Designing a minibinder against Shufflon protein B

The target is Shufflon protein B from Enterobacteriaceae.

Target sequence: MQACQSGTWRKVGSGELQIATAQATGWRFPGTTATCPTGKRVTGGGGICTSRTGYIWLTRSFPSANNSWSAACDTTEDQNGSITVYAICQ

Starting binder sequence: RIQIQFFFYGLEDEEIILEAMALIMEAMMQQFLENGGDDDDDPEYIEDMLEAAERLERRFRRLGGRSRRYQRMFRSFRRLLRRRRRS

Computed backbone of the complex, before any changes:
């Protein structure tokens, strides 16, 4: 079953650096991708995994394209977890 | 817990890295404020967010970050999270 994924592009500062974010909830393996605005390149990124039990691990975090960052979690239990992915865009 | 990780690559200037860390903290604060409700009251969520904020603040200071604006922002976010943790 594919988890529903959504991306939200947000400007969180001024100047040339911007943060793009994306958030997803999913069973066992939530994951998503944050994509930079057109014309900017990813220069870093990360993710935050959360669950109601606190039992969850960030399992992947990587630049998945010139302008995107992808990450995923593992809840290690039969439960839902949530991830927020951040792309640092320049 | 390994629930949070941030990588900085392709950024060569310590000032730009410091700005990136501050922008990440601002994004975390904005998301926290927008996602109020049940997730805000979950003790594990609050603890994870507090740990994330503290790690970013420590790294900001280790790289020599001294901006009073960013330090006030970090402190305000920590106080907000601690208040929610007590409820």
């Amino acid at each position: 079953m594919q988890a529903c994924q959504s991306g939200t592009w947000r400007k969180v500062g001024s100047g040339e650096l911007q943060i793009a974010t994306a958030q997803a909830t999913g069973w066992r393996f939530p994951g998503t991708t944050a994509t930079c605005p057109t014309g900017k390149r990813v220069t870093g990124g990360g993710g935050i995994c959360t669950s109601r039990t606190g039992y969850i691990w960030l399992t992947r975090s990587f630049p998945s394209a010139n302008n995107s960052w992808s990450a995923a979690c593992d809840t290690t239990e039969d439960q839902n977890g949530s991830i927020t992915v951040y792309a640092i865009c320049q | 817990r390994i629930q949070i990780q941030f990588f900085f690559y392709g950024l060569e200037d310590e000032e730009i890295i410091l700005e990136a860390m501050a922008l990440i903290m601002e994004a975390m604060m904005q998301q926290f404020l927008e996602n109020g409700g049940d997730d805000d009251d979950d003790p594990e969520y609050i603890e994870d967010m507090l740990e994330a904020a503290e790690r970013l603040e420590r790294r900001f200071r280790r790289l020599g970050g001294r901006s009073r604006r960013y330090q006030r922002m970090f402190r305000s976010f920590r106080r907000l999270l601690r208040r929610r943790r007590r409820s």

All structures and outcomes here are computed predictions, untested by experiment.

Round 1. I16, in the binder's first helix, packs against target L17. What does I16T do? Prediction: Binding is essentially unchanged, and the starting design remains the current lead. Threonine still touches L17, so a smaller, more polar side chain seems adequate.

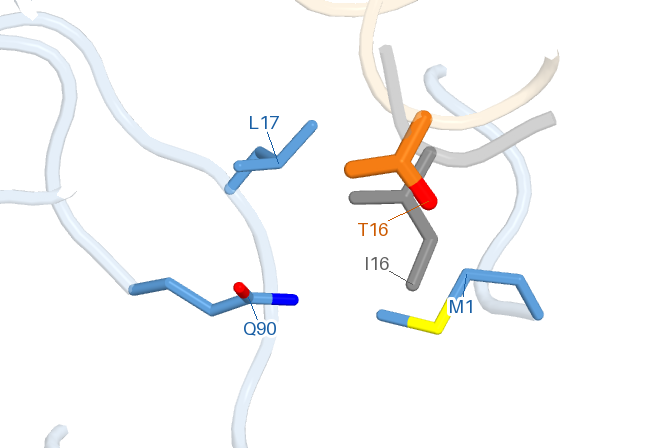
I16T near target M1, L17 and Q90, with the old side chain gray, the new one orange and target residues blue. In every panel, a dashed line is a polar contact in that particular model; the text counts only contacts that most of the models share.

Round 2. Binder Q3, in the opening loop, hydrogen-bonds to the backbone of target C49 and G54 and touches I56. Binder strand residue F7 pairs with target G45 and packs on W69. How do Q3M and F7M fare together? Prediction: The pair impairs binding and is dropped. The model cannot place this binder reliably, so contacts offer no explanation, and neither change can be singled out.

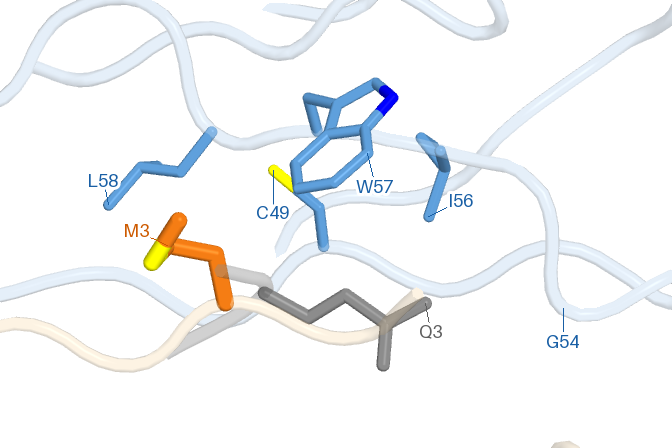
Q3M beside target C49, G54 and I56.

Round 3. E44, in the binder's second helix, rests against target T53 and G54. What if E44G is combined with Q3S, which shortens the glutamine touching target G54 and I56? Prediction: Binding is stronger, and this becomes the current lead. S3 keeps only the backbone bond to target C49, while binder G44 forms one with target R52. Less bulk may let the target's loop come closer, though this round cannot divide the credit.

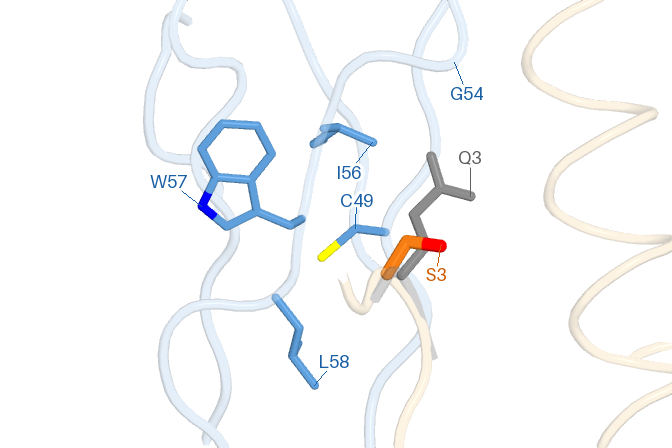
Q3S beside target C49, G54 and I56.

Round 4. M28, in the binder's first helix, packs against target I48 and Y86. What comes of M28W? Prediction: This is a poorer binder and is set aside. Tryptophan touches I48 but not Y86, and the binder's first residues rearrange their contacts. The rigid ring probably fits less well than flexible methionine.

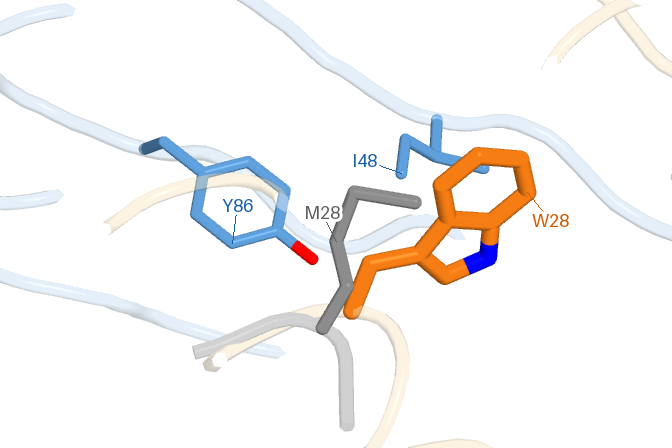
M28W with target I48 and Y86.

Round 5. I2, in the binder's opening loop, makes a backbone hydrogen bond with target L58. Does I2A matter? Prediction: Binding is about the same, so the current lead stays. A2 has no stable contact, and the binder's hydrogen bonds around target V42 and T43 shift. The isoleucine side chain appears to contribute little.

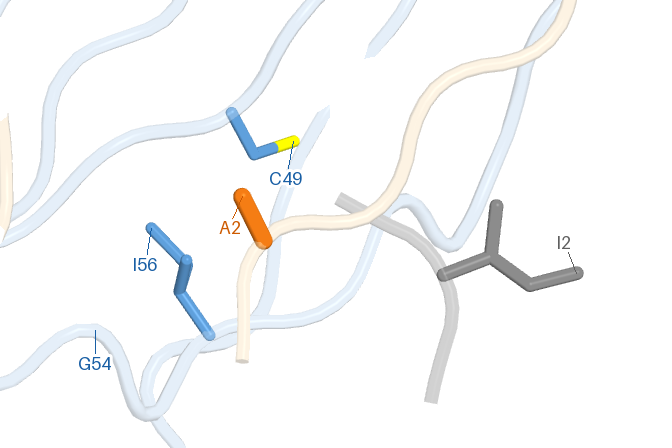
I2A near target C49, G54 and I56, with the old binder overlaid on the new pose.

Round 6. Binder strand residue I4 packs against target I48. What follows from I4A? Prediction: The change is favorable and joins the current lead. Alanine still reaches I48, and binder M49 now meets target T50, although binder F6 loses touch with target G46. A smaller side chain may let the second helix settle against the target.

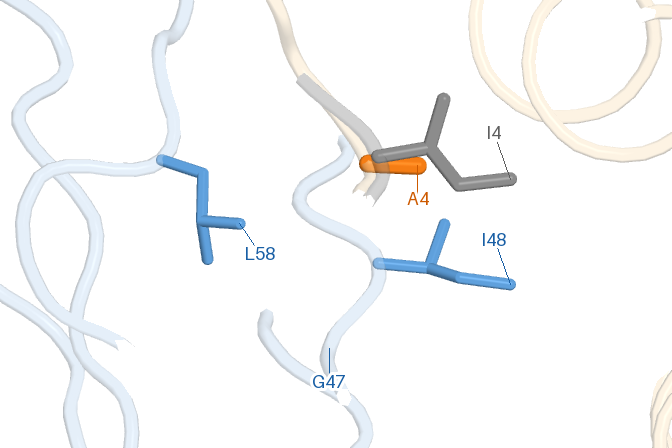
I4A with target G47, I48 and L58.

Round 7. What happens when binder M28, which lies against target I48 and Y86, is shortened by M28A? Prediction: Binding is weaker, and methionine stays. Alanine hardly reaches either residue. Binder Q31 loses its hydrogen bond to Y86, and binder G44 its bond to target R52, despite a new salt bridge from binder D41 to R52. With tryptophan also poorer, this site seems to suit a medium-sized hydrophobic side chain.

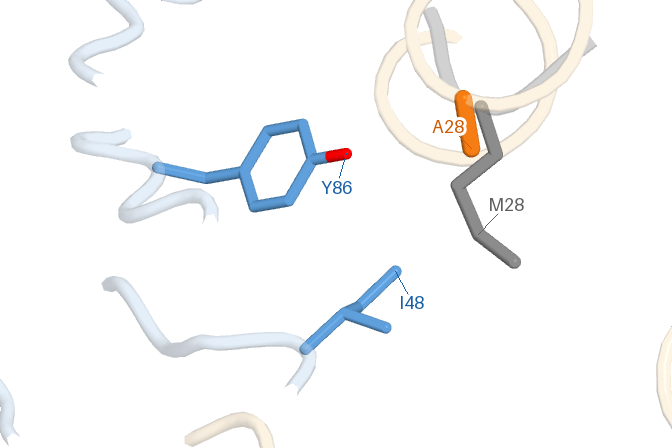
M28A with target I48 and Y86.

Round 8. D48, in the binder's second helix, touches target T50 and hydrogen-bonds to the backbone of S51. What is the effect of D48N? Prediction: This is a far better binder and becomes the current lead. Asparagine keeps those contacts, adds packing on target C49 and G54, and hydrogen-bonds to the G54 backbone. Its neutral amide can both donate and accept hydrogen bonds, which probably suits this loop better than a charged carboxylate does.

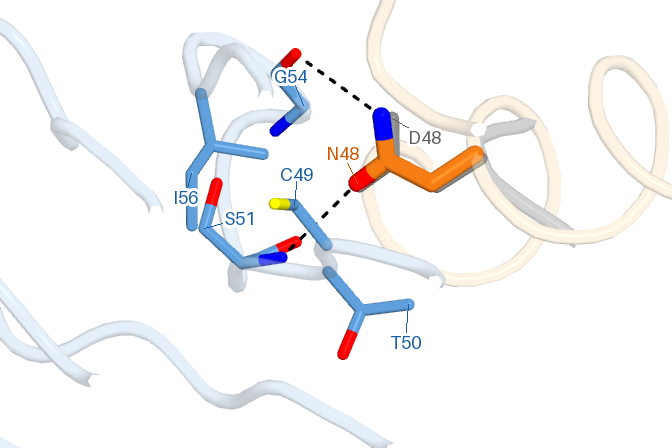
D48N among target C49, T50, S51 and G54.

Round 9. Binder I2 and F7 make backbone bonds with target L58 and G45, respectively, and F7 also packs on W69. What do I2A and F7A do together? Prediction: Binding is comparable, and neither change is kept. Both backbone bonds survive, and A7 still touches W69. Strand pairing may matter more here than side-chain size.

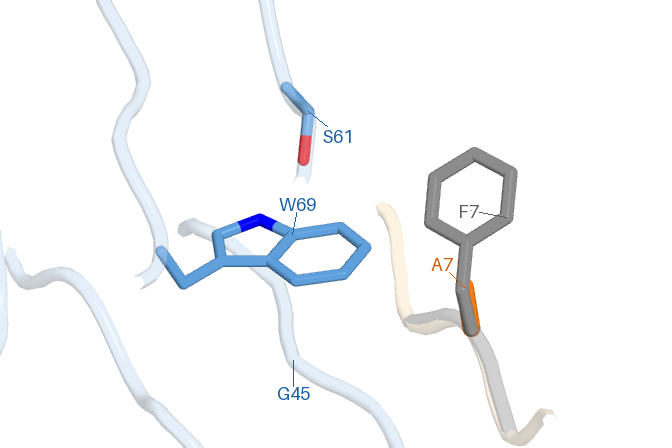
F7A with target G45, S61 and W69.

Round 10. Binder I2 still pairs with the backbone of target L58. How does I2A alone fare in the current lead? Prediction: The effect is neutral, and I2 is retained. This time alanine holds the L58 bond, which needs no particular side chain.

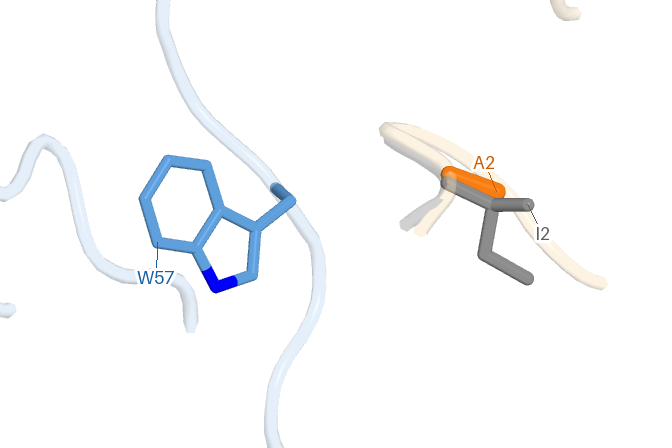
I2A near target W57.

Round 11. A52, in the binder's second helix, packs against target I48. What does A52W bring? Prediction: Binding is much weaker, and the change is discarded. Tryptophan still touches I48, but binder N48 loses contact with target C49. The large ring may wedge the helix away from its close fit.

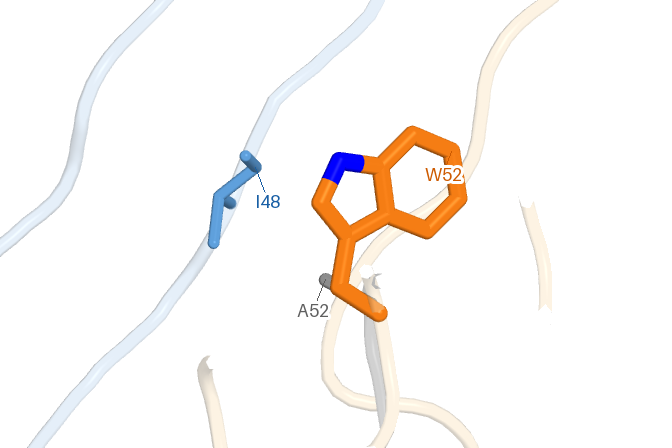
A52W beside target I48.

Round 12. Binder strand residue Q5 pairs through its backbone with target G47. Does Q5S make a difference? Prediction: Binding hardly moves, and the current lead stands. Serine keeps the pairing, suggesting that the glutamine side chain is dispensable, although binder Q31 loses a hydrogen bond to target Q23.

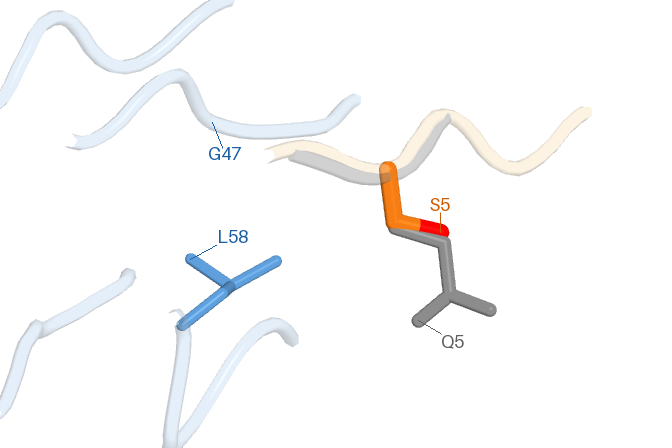
Q5S with target G47 and L58.

Round 13. Y45, in the binder's second helix, packs on target T50 and shares a backbone hydrogen bond with S51. What happens when Y45F removes its hydroxyl? Prediction: The change is strongly unfavorable, so tyrosine stays. F45 makes no lasting contact, binder D42 and G44 let go of target R52, and binder N48 leaves target C49. The hydroxyl may help position this region, but the contacts do not show how.

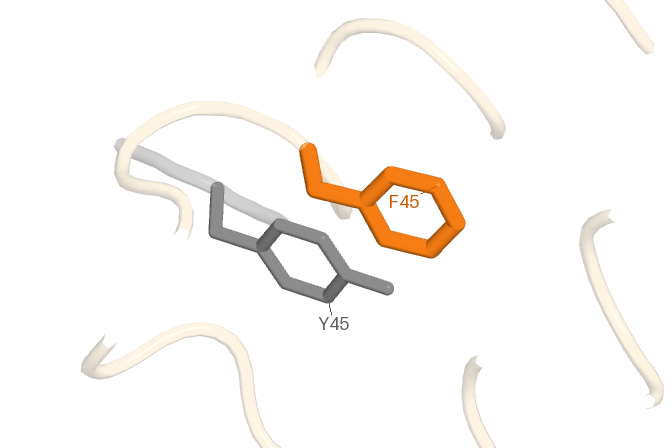
Y45F, with the old binder overlaid on the new pose and no target residue close enough to draw.

Round 14. Binder loop residue L11 touches target T43, and M49 in the second helix touches target T50. What results from L11S with M49Y? Prediction: Binding is similar, and the pair is not adopted. S11 slips out of contact, Y49 stays on T50, and binder Y45 gains packing on target S51 and R52. Both sites may be tolerant, or the effects may cancel.

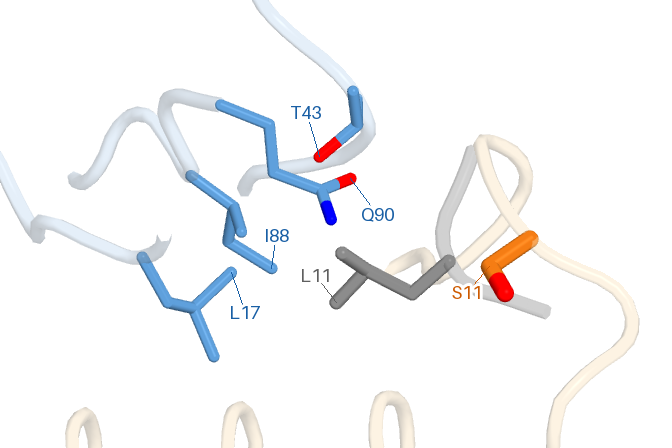
L11S near target L17, T43, I88 and Q90.

Round 15. Binder G44 makes a backbone hydrogen bond with target R52. What does restoring glutamate with G44E do? Prediction: It greatly impairs binding, and glycine is kept. Glutamate touches target T53, but the R52 bond disappears, as do the bond from binder Y45 to target S51 and the packing of binder N48 on target C49. A side chain here probably obstructs close approach to the loop.

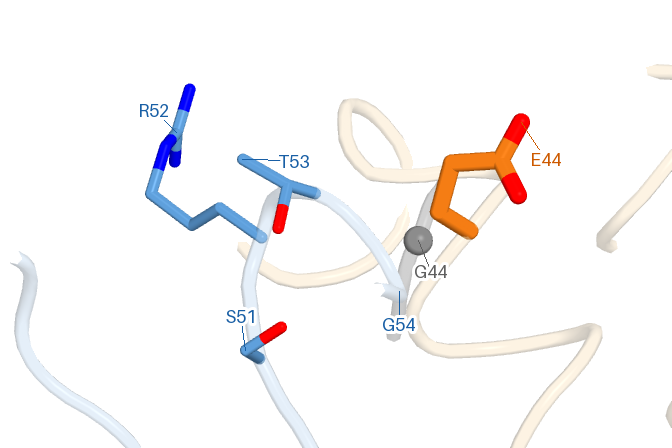
G44E beside target S51, R52, T53 and G54.

Round 16. Binder loop residue Y9 pairs with target T43 and packs on T43, G44, P63 and W69, while A20 in the first helix touches target I88. How do Y9F and A20V fare? Prediction: The result is a poorer binder, and both are dropped. F9 keeps its contacts and adds target V42. V20 still meets I88, but binder L23 and I24 lose target L17 and I88, respectively. Valine may displace the helix, though neither change is tested alone.

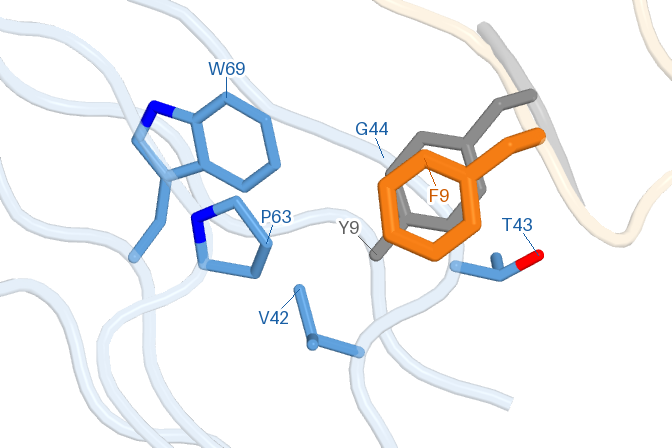
Y9F among target V42, T43, G44, P63 and W69.

Round 17. Binder G44 bonds to target R52, and binder N48 touches target C49 and T50 and bonds to S51 and G54. What if G44E and N48D restore both original residues? Prediction: Binding is far weaker, and the current lead stays. E44 lies against target R52, T53 and G54 without the backbone bond, and D48 keeps only its T50 contact. The lost hydrogen bonds probably account for this, in line with rounds 8 and 15.

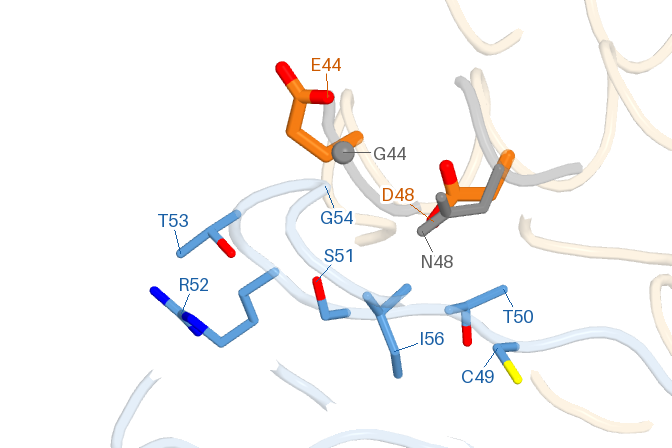
G44E and N48D along target C49 through G54.

The best design overall comes from round 8. It carries Q3S, I4A, E44G and D48N and is a far better predicted binder than the start, with a confidently modelled interface.

Final binder sequence: RISAQFFFYGLEDEEIILEAMALIMEAMMQQFLENGGDDDDDPGYIENMLEAAERLERRFRRLGGRSRRYQRMFRSFRRLLRRRRRS

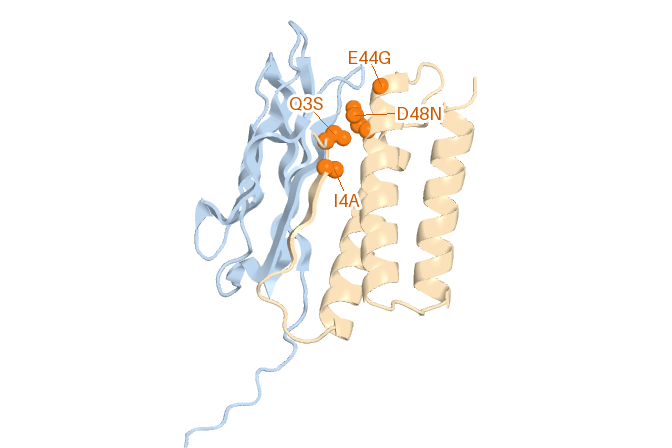
The final complex, with the target pale blue, the binder pale orange and the side chains that differ from the start as orange spheres.

What does this target want? The predictions favor a binder strand and its flanking loops pairing through binder positions 3, 5, 7 and 9 with target C49, G47, G45 and T43. Small side chains are tolerated at binder positions 2, 5 and 7, and alanine is preferred to isoleucine at 4. Binder F6, F8, Y9 and the first helix cover hydrophobic target residues, including L17, I48, W69, Y86 and I88, with methionine favored over alanine or tryptophan at binder position 28.

The largest predicted effects lie in the binder's second helix, which meets target I48 through G54. There the predictions favor glycine at binder position 44, tyrosine at 45, a neutral amide at 48 and a small alanine at 52. They argue against acidic residues at 44 and 48, removal of the hydroxyl at 45, and a bulky ring at 52.